Editing a nanobody against a bacterial ABM domain-containing protein

The target was an ABM domain-containing protein from bacteria: MNEAIEVVIFKAKAGVSDEQLRTAALAVTPILGKMPGFISREFGISENGRYIDVVHWKDLPSAKAAAEKVMDIPKCGEFFGLIDQNQMQFMHFTKVA

The starting nanobody, numbered sequentially along the chain: QVQLQESGGGLVQPGGSLRLSCAASGSTGFIFGAGWYRQAPGKQREPVAISRFFKPPEYAEPVKGRFTISRDNAQNKVYLQMNSLKPEDTAVYYCWLKSGSGKEESWGQGTQVTVSS

The predicted pose of the binder on its target:
Amino acid sequence: MNEAIEVVIFKAKAGVSDEQLRTAALAVTPILGKMPGFISREFGISENGRYIDVVHWKDLPSAKAAAEKVMDIPKCGEFFGLIDQNQMQFMHFTKVA
Amino acid sequence: QVQLQESGGGLVQPGGSLRLSCAASGSTGFIFGAGWYRQAPGKQREPVAISRFFKPPEYAEPVKGRFTISRDNAQNKVYLQMNSLKPEDTAVYYCWLKSGSGKEESWGQGTQVTVSS
């Protein structure tokens, strides 16, 4: 199966600082690193304060299984709690090149 | 604490439609999942329509093409549009929400749907 690319683009909730968001996001990486099929994660911010979270997985089933597990992990919930869910896009792609 | 209140149930003839509504109150935080379960007399509670944050909605096989789950994030409401209702759809329908730290599941008290001539 081809590698999967997980992309989340979002804005933080009002009142959440970049440092607070960054700290919470970085706390999630070791947790994802223990999940089957994890390859790498990149986390970025645009000039207008939109964030991008890109995670590479071995395959799409691995990416989706991990997304299912994060629902039950308190540290992941803390990170998601800082996201303005009305301004969030969550997508999975199959790597083709 | 999240509290869920269902409405929109009732008695309807076969082939009819109902729209169930679930209002969530309290501090929800991030909504990981929202959905509807049902329990028919003498059966276990079963999922009907489940919306999770990372994928399209999923439906139980008997309701595919007839039921549609949707959400109004601004009003913290979850809906189940039920079309082409059959007697087999008779059940108590429960709203379900998974939110907060990911360990908080909330259930409504249920609303009766009866499909009968």

All structures were computed rather than measured, and each outcome reflects how a prediction model rated the interface.

The first design made the edit F30->I in the binder's CDR1, where the phenylalanine lay against target F80, Q85 and M88. The calculation strongly disfavored it. No reliable binding pose emerged, perhaps because a short, branched side chain could not cover the same surface as a flat ring. The starting nanobody remained the template, the best design so far and the basis for comparison.

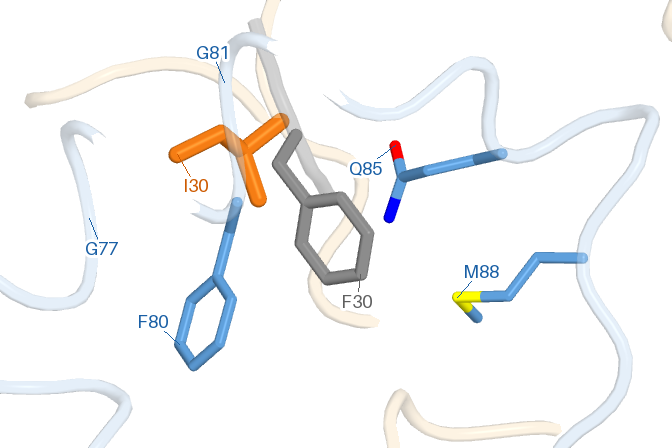
F30->I near target F80, Q85 and M88, with the old side chain gray, the new one orange and target residues blue. Throughout, dashed lines are the polar contacts of just the one model drawn; only those that persist from model to model count as bonds in the text.

F30->V replaced the same ring on target F80, Q85 and M88. It too was heavily disfavored, and the model could not place the binder with confidence. Valine is smaller than isoleucine and probably left even more of the patch uncovered.

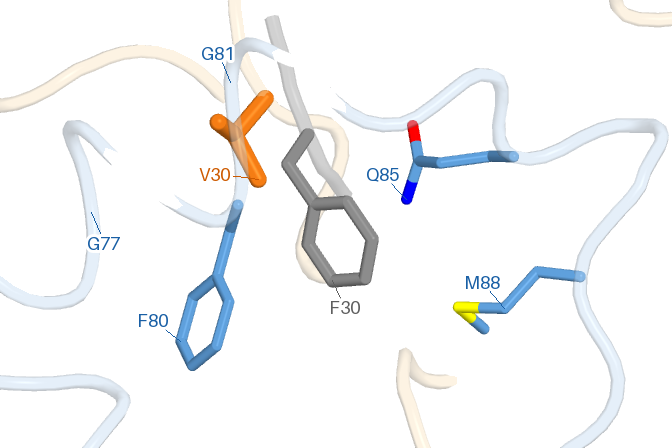
F30->V beside target F80, Q85 and M88.

F32->L changed another CDR1 phenylalanine, which rested on target M71 and F80. This design was disfavored and dropped. Leucine still reached M71 but no longer F80, suggesting that the ring had been useful for spanning both hydrophobic side chains.

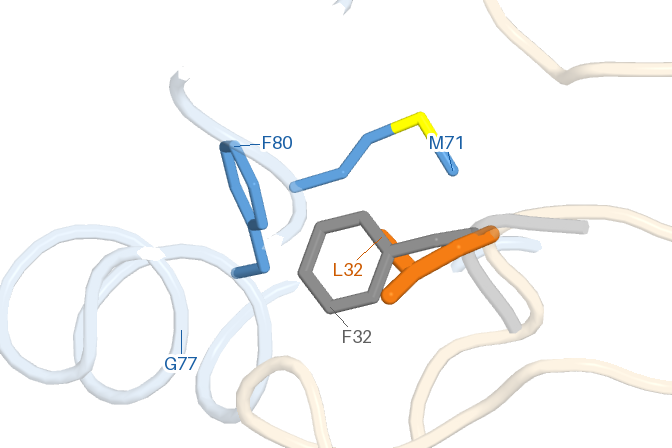
F32->L with target M71, G77 and F80.

I31->H altered the CDR1 residue whose backbone hydrogen-bonded to target Q85. The calculation disfavored it by a wide margin and gave no trustworthy pose. Histidine has the same backbone groups, so that contact alone did not explain the loss.

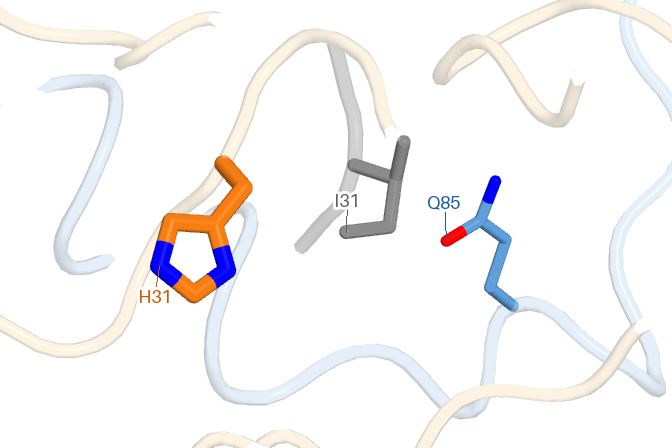
I31->H next to target Q85.

F30->M put a long, flexible side chain where the ring met target F80, Q85 and M88. It was strongly disfavored, with the binder's placement left uncertain. Length and hydrophobicity apparently could not stand in for a rigid aromatic face.

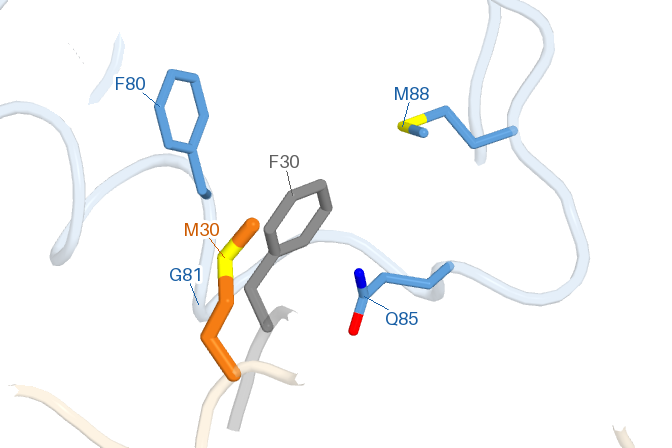
F30->M near target F80, Q85 and M88.

The next design was F32->Y + K55->N + S101->T + G102->R. Binder F32 had packed against target M71 and F80, while K55 in CDR2 grazed target E68. In CDR3, S101 skimmed target M71 through P74 and G77, and G102 brushed M71 and D72. The combination was sharply disfavored and yielded no dependable pose. A hydroxyl in a hydrophobic patch or a bulky arginine could have interfered, but no single edit could be blamed.

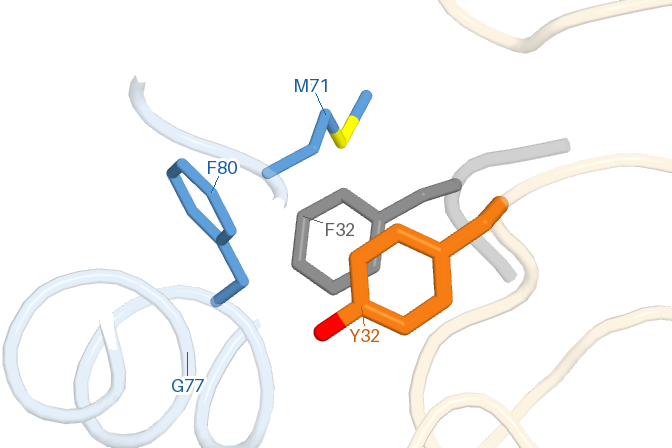
F32->Y beside target M71, G77 and F80.

F30->L exchanged the ring on target F80, Q85 and M88 for leucine. Again the calculation strongly disfavored the change and found no convincing pose. With isoleucine, valine, methionine and leucine all falling short, this site seemed to need phenylalanine's shape as well as its greasiness.

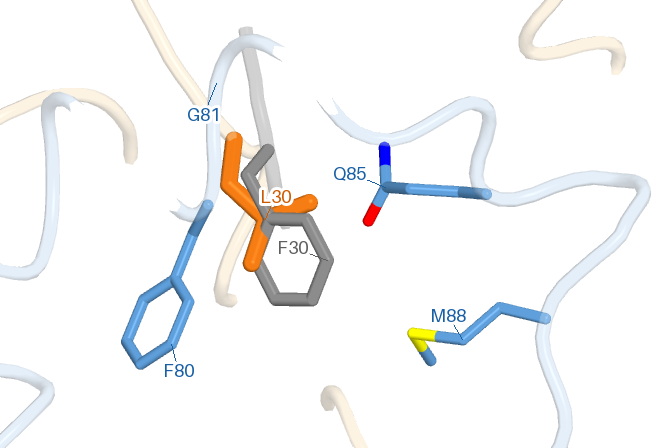
F30->L with target F80, Q85 and M88.

G102->D added an acidic side chain where the CDR3 glycine lightly touched target M71 and D72. It was heavily disfavored, and the complex could not be modelled reliably. Repulsion from target D72 was a plausible cause, as was crowding at a spot that previously had no side chain.

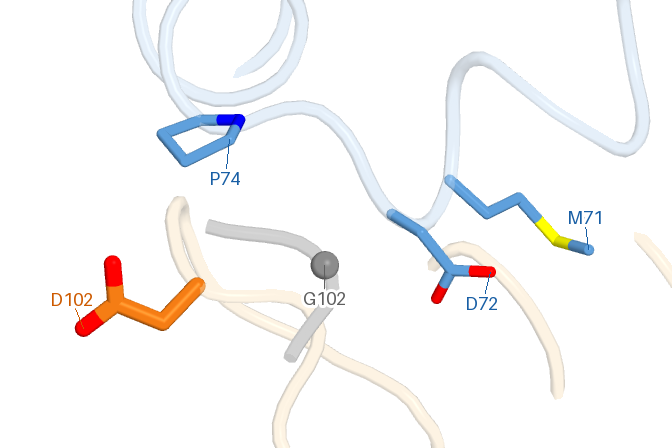
G102->D, overlaid on the template's pose, near target M71, D72 and P74.

G100->S changed another CDR3 glycine, which only just reached target G77. The calculation favored this design, and it became the template. Serine now packed against G77. A glycine in a helix leaves a shallow hollow on the surface, and a small side chain probably filled it.

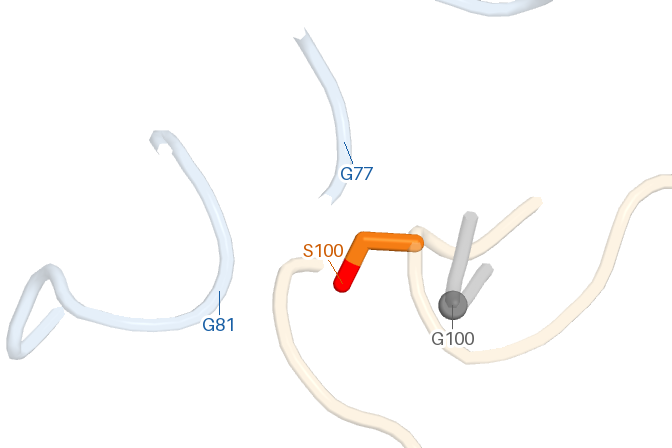
G100->S facing target G77 and G81.

F54->Y + G102->A edited CDR2 and CDR3 together. Binder F54 lay across target K64, A67, E68 and F90, while G102 had no persistent contact in this template. The pair was favored, and both edits were carried forward. Y54 kept the old packing, reached target H92 and hydrogen-bonded to E68, and neighboring binder F53 gained contact with target A67. A102 made no lasting contact. The tyrosine hydroxyl finding a carboxylate partner was the likeliest explanation, although neither edit was tested alone.

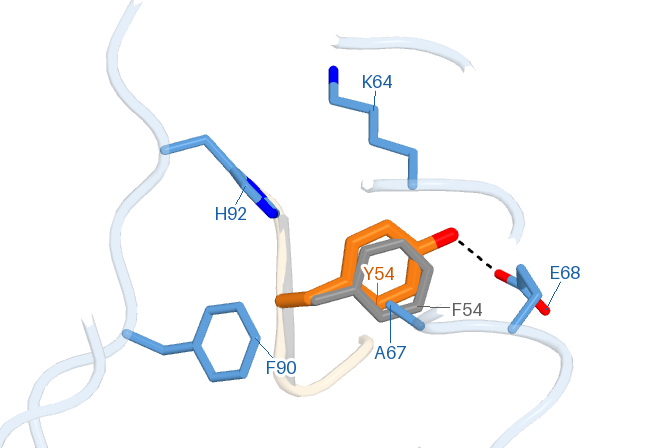
F54->Y among target K64, A67, E68, F90 and H92.

Next came G33->A + F53->Y + S99->T + E105->P. F53 in CDR2 sat on target A67, M71, F80 and F90, whereas G33 in CDR1 and the CDR3 residues S99 and E105 had no regular partner on the target. Favored by the calculation, this design became the new template. Y53 retained its packing and added a hydrogen bond to the backbone of target A67. A33 grazed target M71, T99 and P105 stayed out of steady contact, and binder framework residue N73 settled against target Q85. Anchoring the ring through its hydroxyl may have helped, but the gain belonged to the four edits as a set.

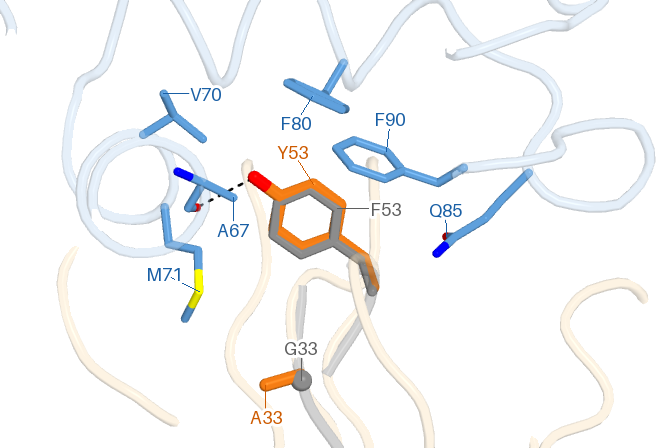
F53->Y and G33->A with target A67, M71, F80 and F90.

F30->V + Y53->N replaced two rings. Binder F30 by now touched target F80, I83, Q85 and M88, and Y53 had its hydrogen bond to target A67 and its packing on A67, M71, F80 and F90. The design was strongly disfavored, with no credible pose. Valine at position 30 had already been costly on its own, so the asparagine's share was unclear.

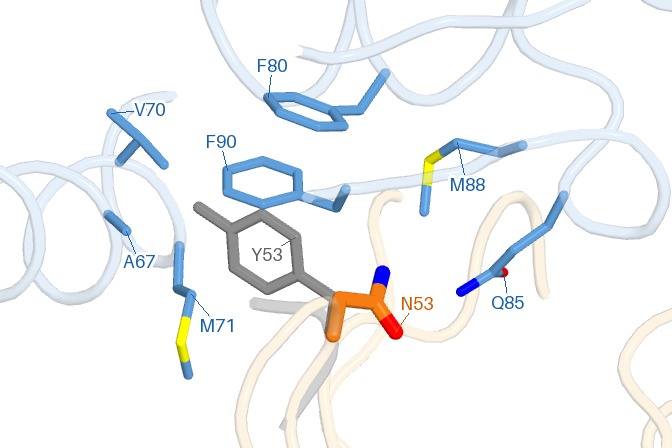
Y53->N, overlaid on the template's pose, near target A67, M71, F80 and F90.

T28->V changed a CDR1 residue with no consistent target contact. The calculation was essentially indifferent, and the template kept its threonine. Valine also found no steady partner, although binder F32 picked up target V70. The position probably lay too far from the target for this swap to matter.

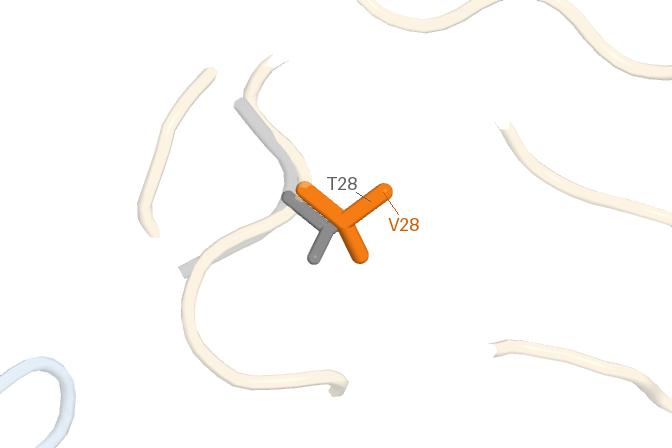
T28->V, with no target residue close enough to be drawn.

F30->S + K103->H changed the ring on target F80, I83, Q85 and M88 along with a CDR3 lysine that had no stable contact. The pair was disfavored by a large margin, and the model could not settle on a pose. Given the earlier F30 edits, the small polar serine was the likelier cause, though it was not isolated.

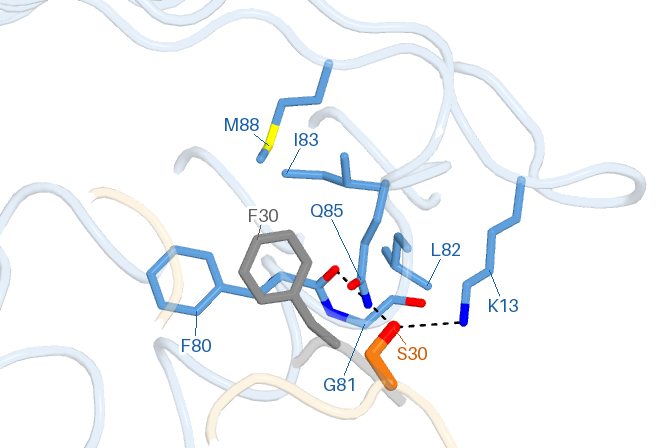
F30->S beside target F80, I83, Q85 and M88.

G29->Q + Y53->L + Y54->I + K98->N spanned all three CDRs. Binder G29 brushed target K13, the tyrosines covered the surface around target F90 and hydrogen-bonded to A67 and E68, and K98 lay on target M71 while forming a salt bridge with D72. The calculation heavily disfavored the set and gave no reliable complex. Removing both rings, their hydroxyls and a charge pair probably cost too much, but the individual effects could not be separated.

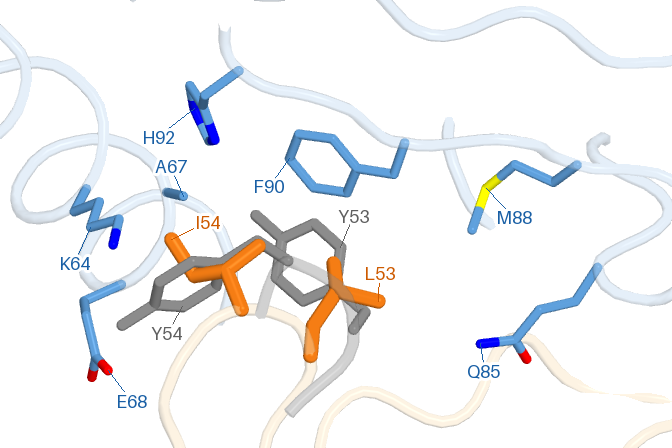
Y54->I and Y53->L near target K64, A67, E68, F90 and H92.

A33->T + S100->F enlarged two small binder residues, of which A33 lightly touched target M71 and S100 rested on target G77. This design was strongly disfavored. T33 and F100 kept those same partners, but packing was lost between binder F30 and target I83, binder F32 and target G77, and binder R52 and target E68. Extra bulk at either position may have nudged the binder out of its close fit.

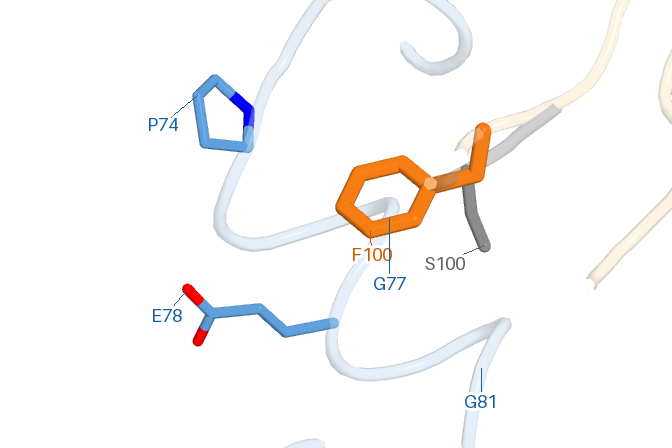
S100->F with target P74, G77, E78 and G81.

The best design overall, strongly favored over the start, carried G33->A + F53->Y + F54->Y + S99->T + G100->S + G102->A + E105->P.

Its sequence was: QVQLQESGGGLVQPGGSLRLSCAASGSTGFIFAAGWYRQAPGKQREPVAISRYYKPPEYAEPVKGRFTISRDNAQNKVYLQMNSLKPEDTAVYYCWLKTSSAKEPSWGQGTQVTVSS

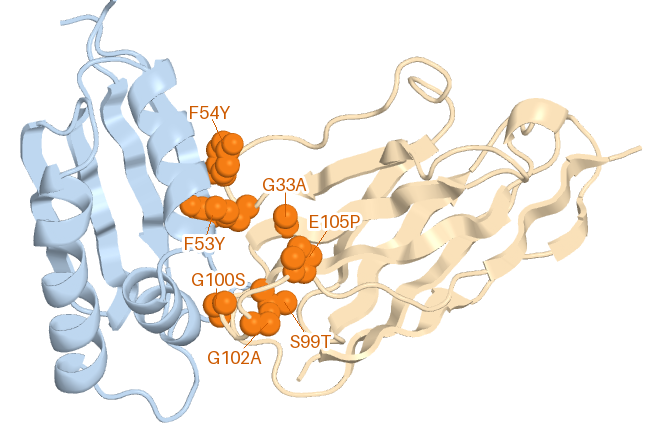
The final complex, with the target pale blue, the binder pale orange and side chains that differ from the start as orange spheres.

Against this target, the predictions favored aromatic rings spread over the hydrophobic surface formed by M71, F80, M88 and F90. In the binder's CDR1, that meant keeping F30 and F32, with I31 between them bonding through its backbone to target Q85. In CDR2, the favored designs had tyrosines at 53 and 54, which kept the ring packing and added hydrogen bonds to target A67 and E68, though both arrived alongside other edits. Positively charged binder R52 and K98 paired with target E68 and D72, a small serine at binder position 100 fitted against target G77, and framework N73 and A74 met target Q85 and N86.

The predictions argued against non-aromatic replacements at binder positions 30 and 32, histidine at 31, and aspartate at 102 near target D72. They also disfavored the combinations that removed CDR2 rings or added bulk at 33 and 100 together.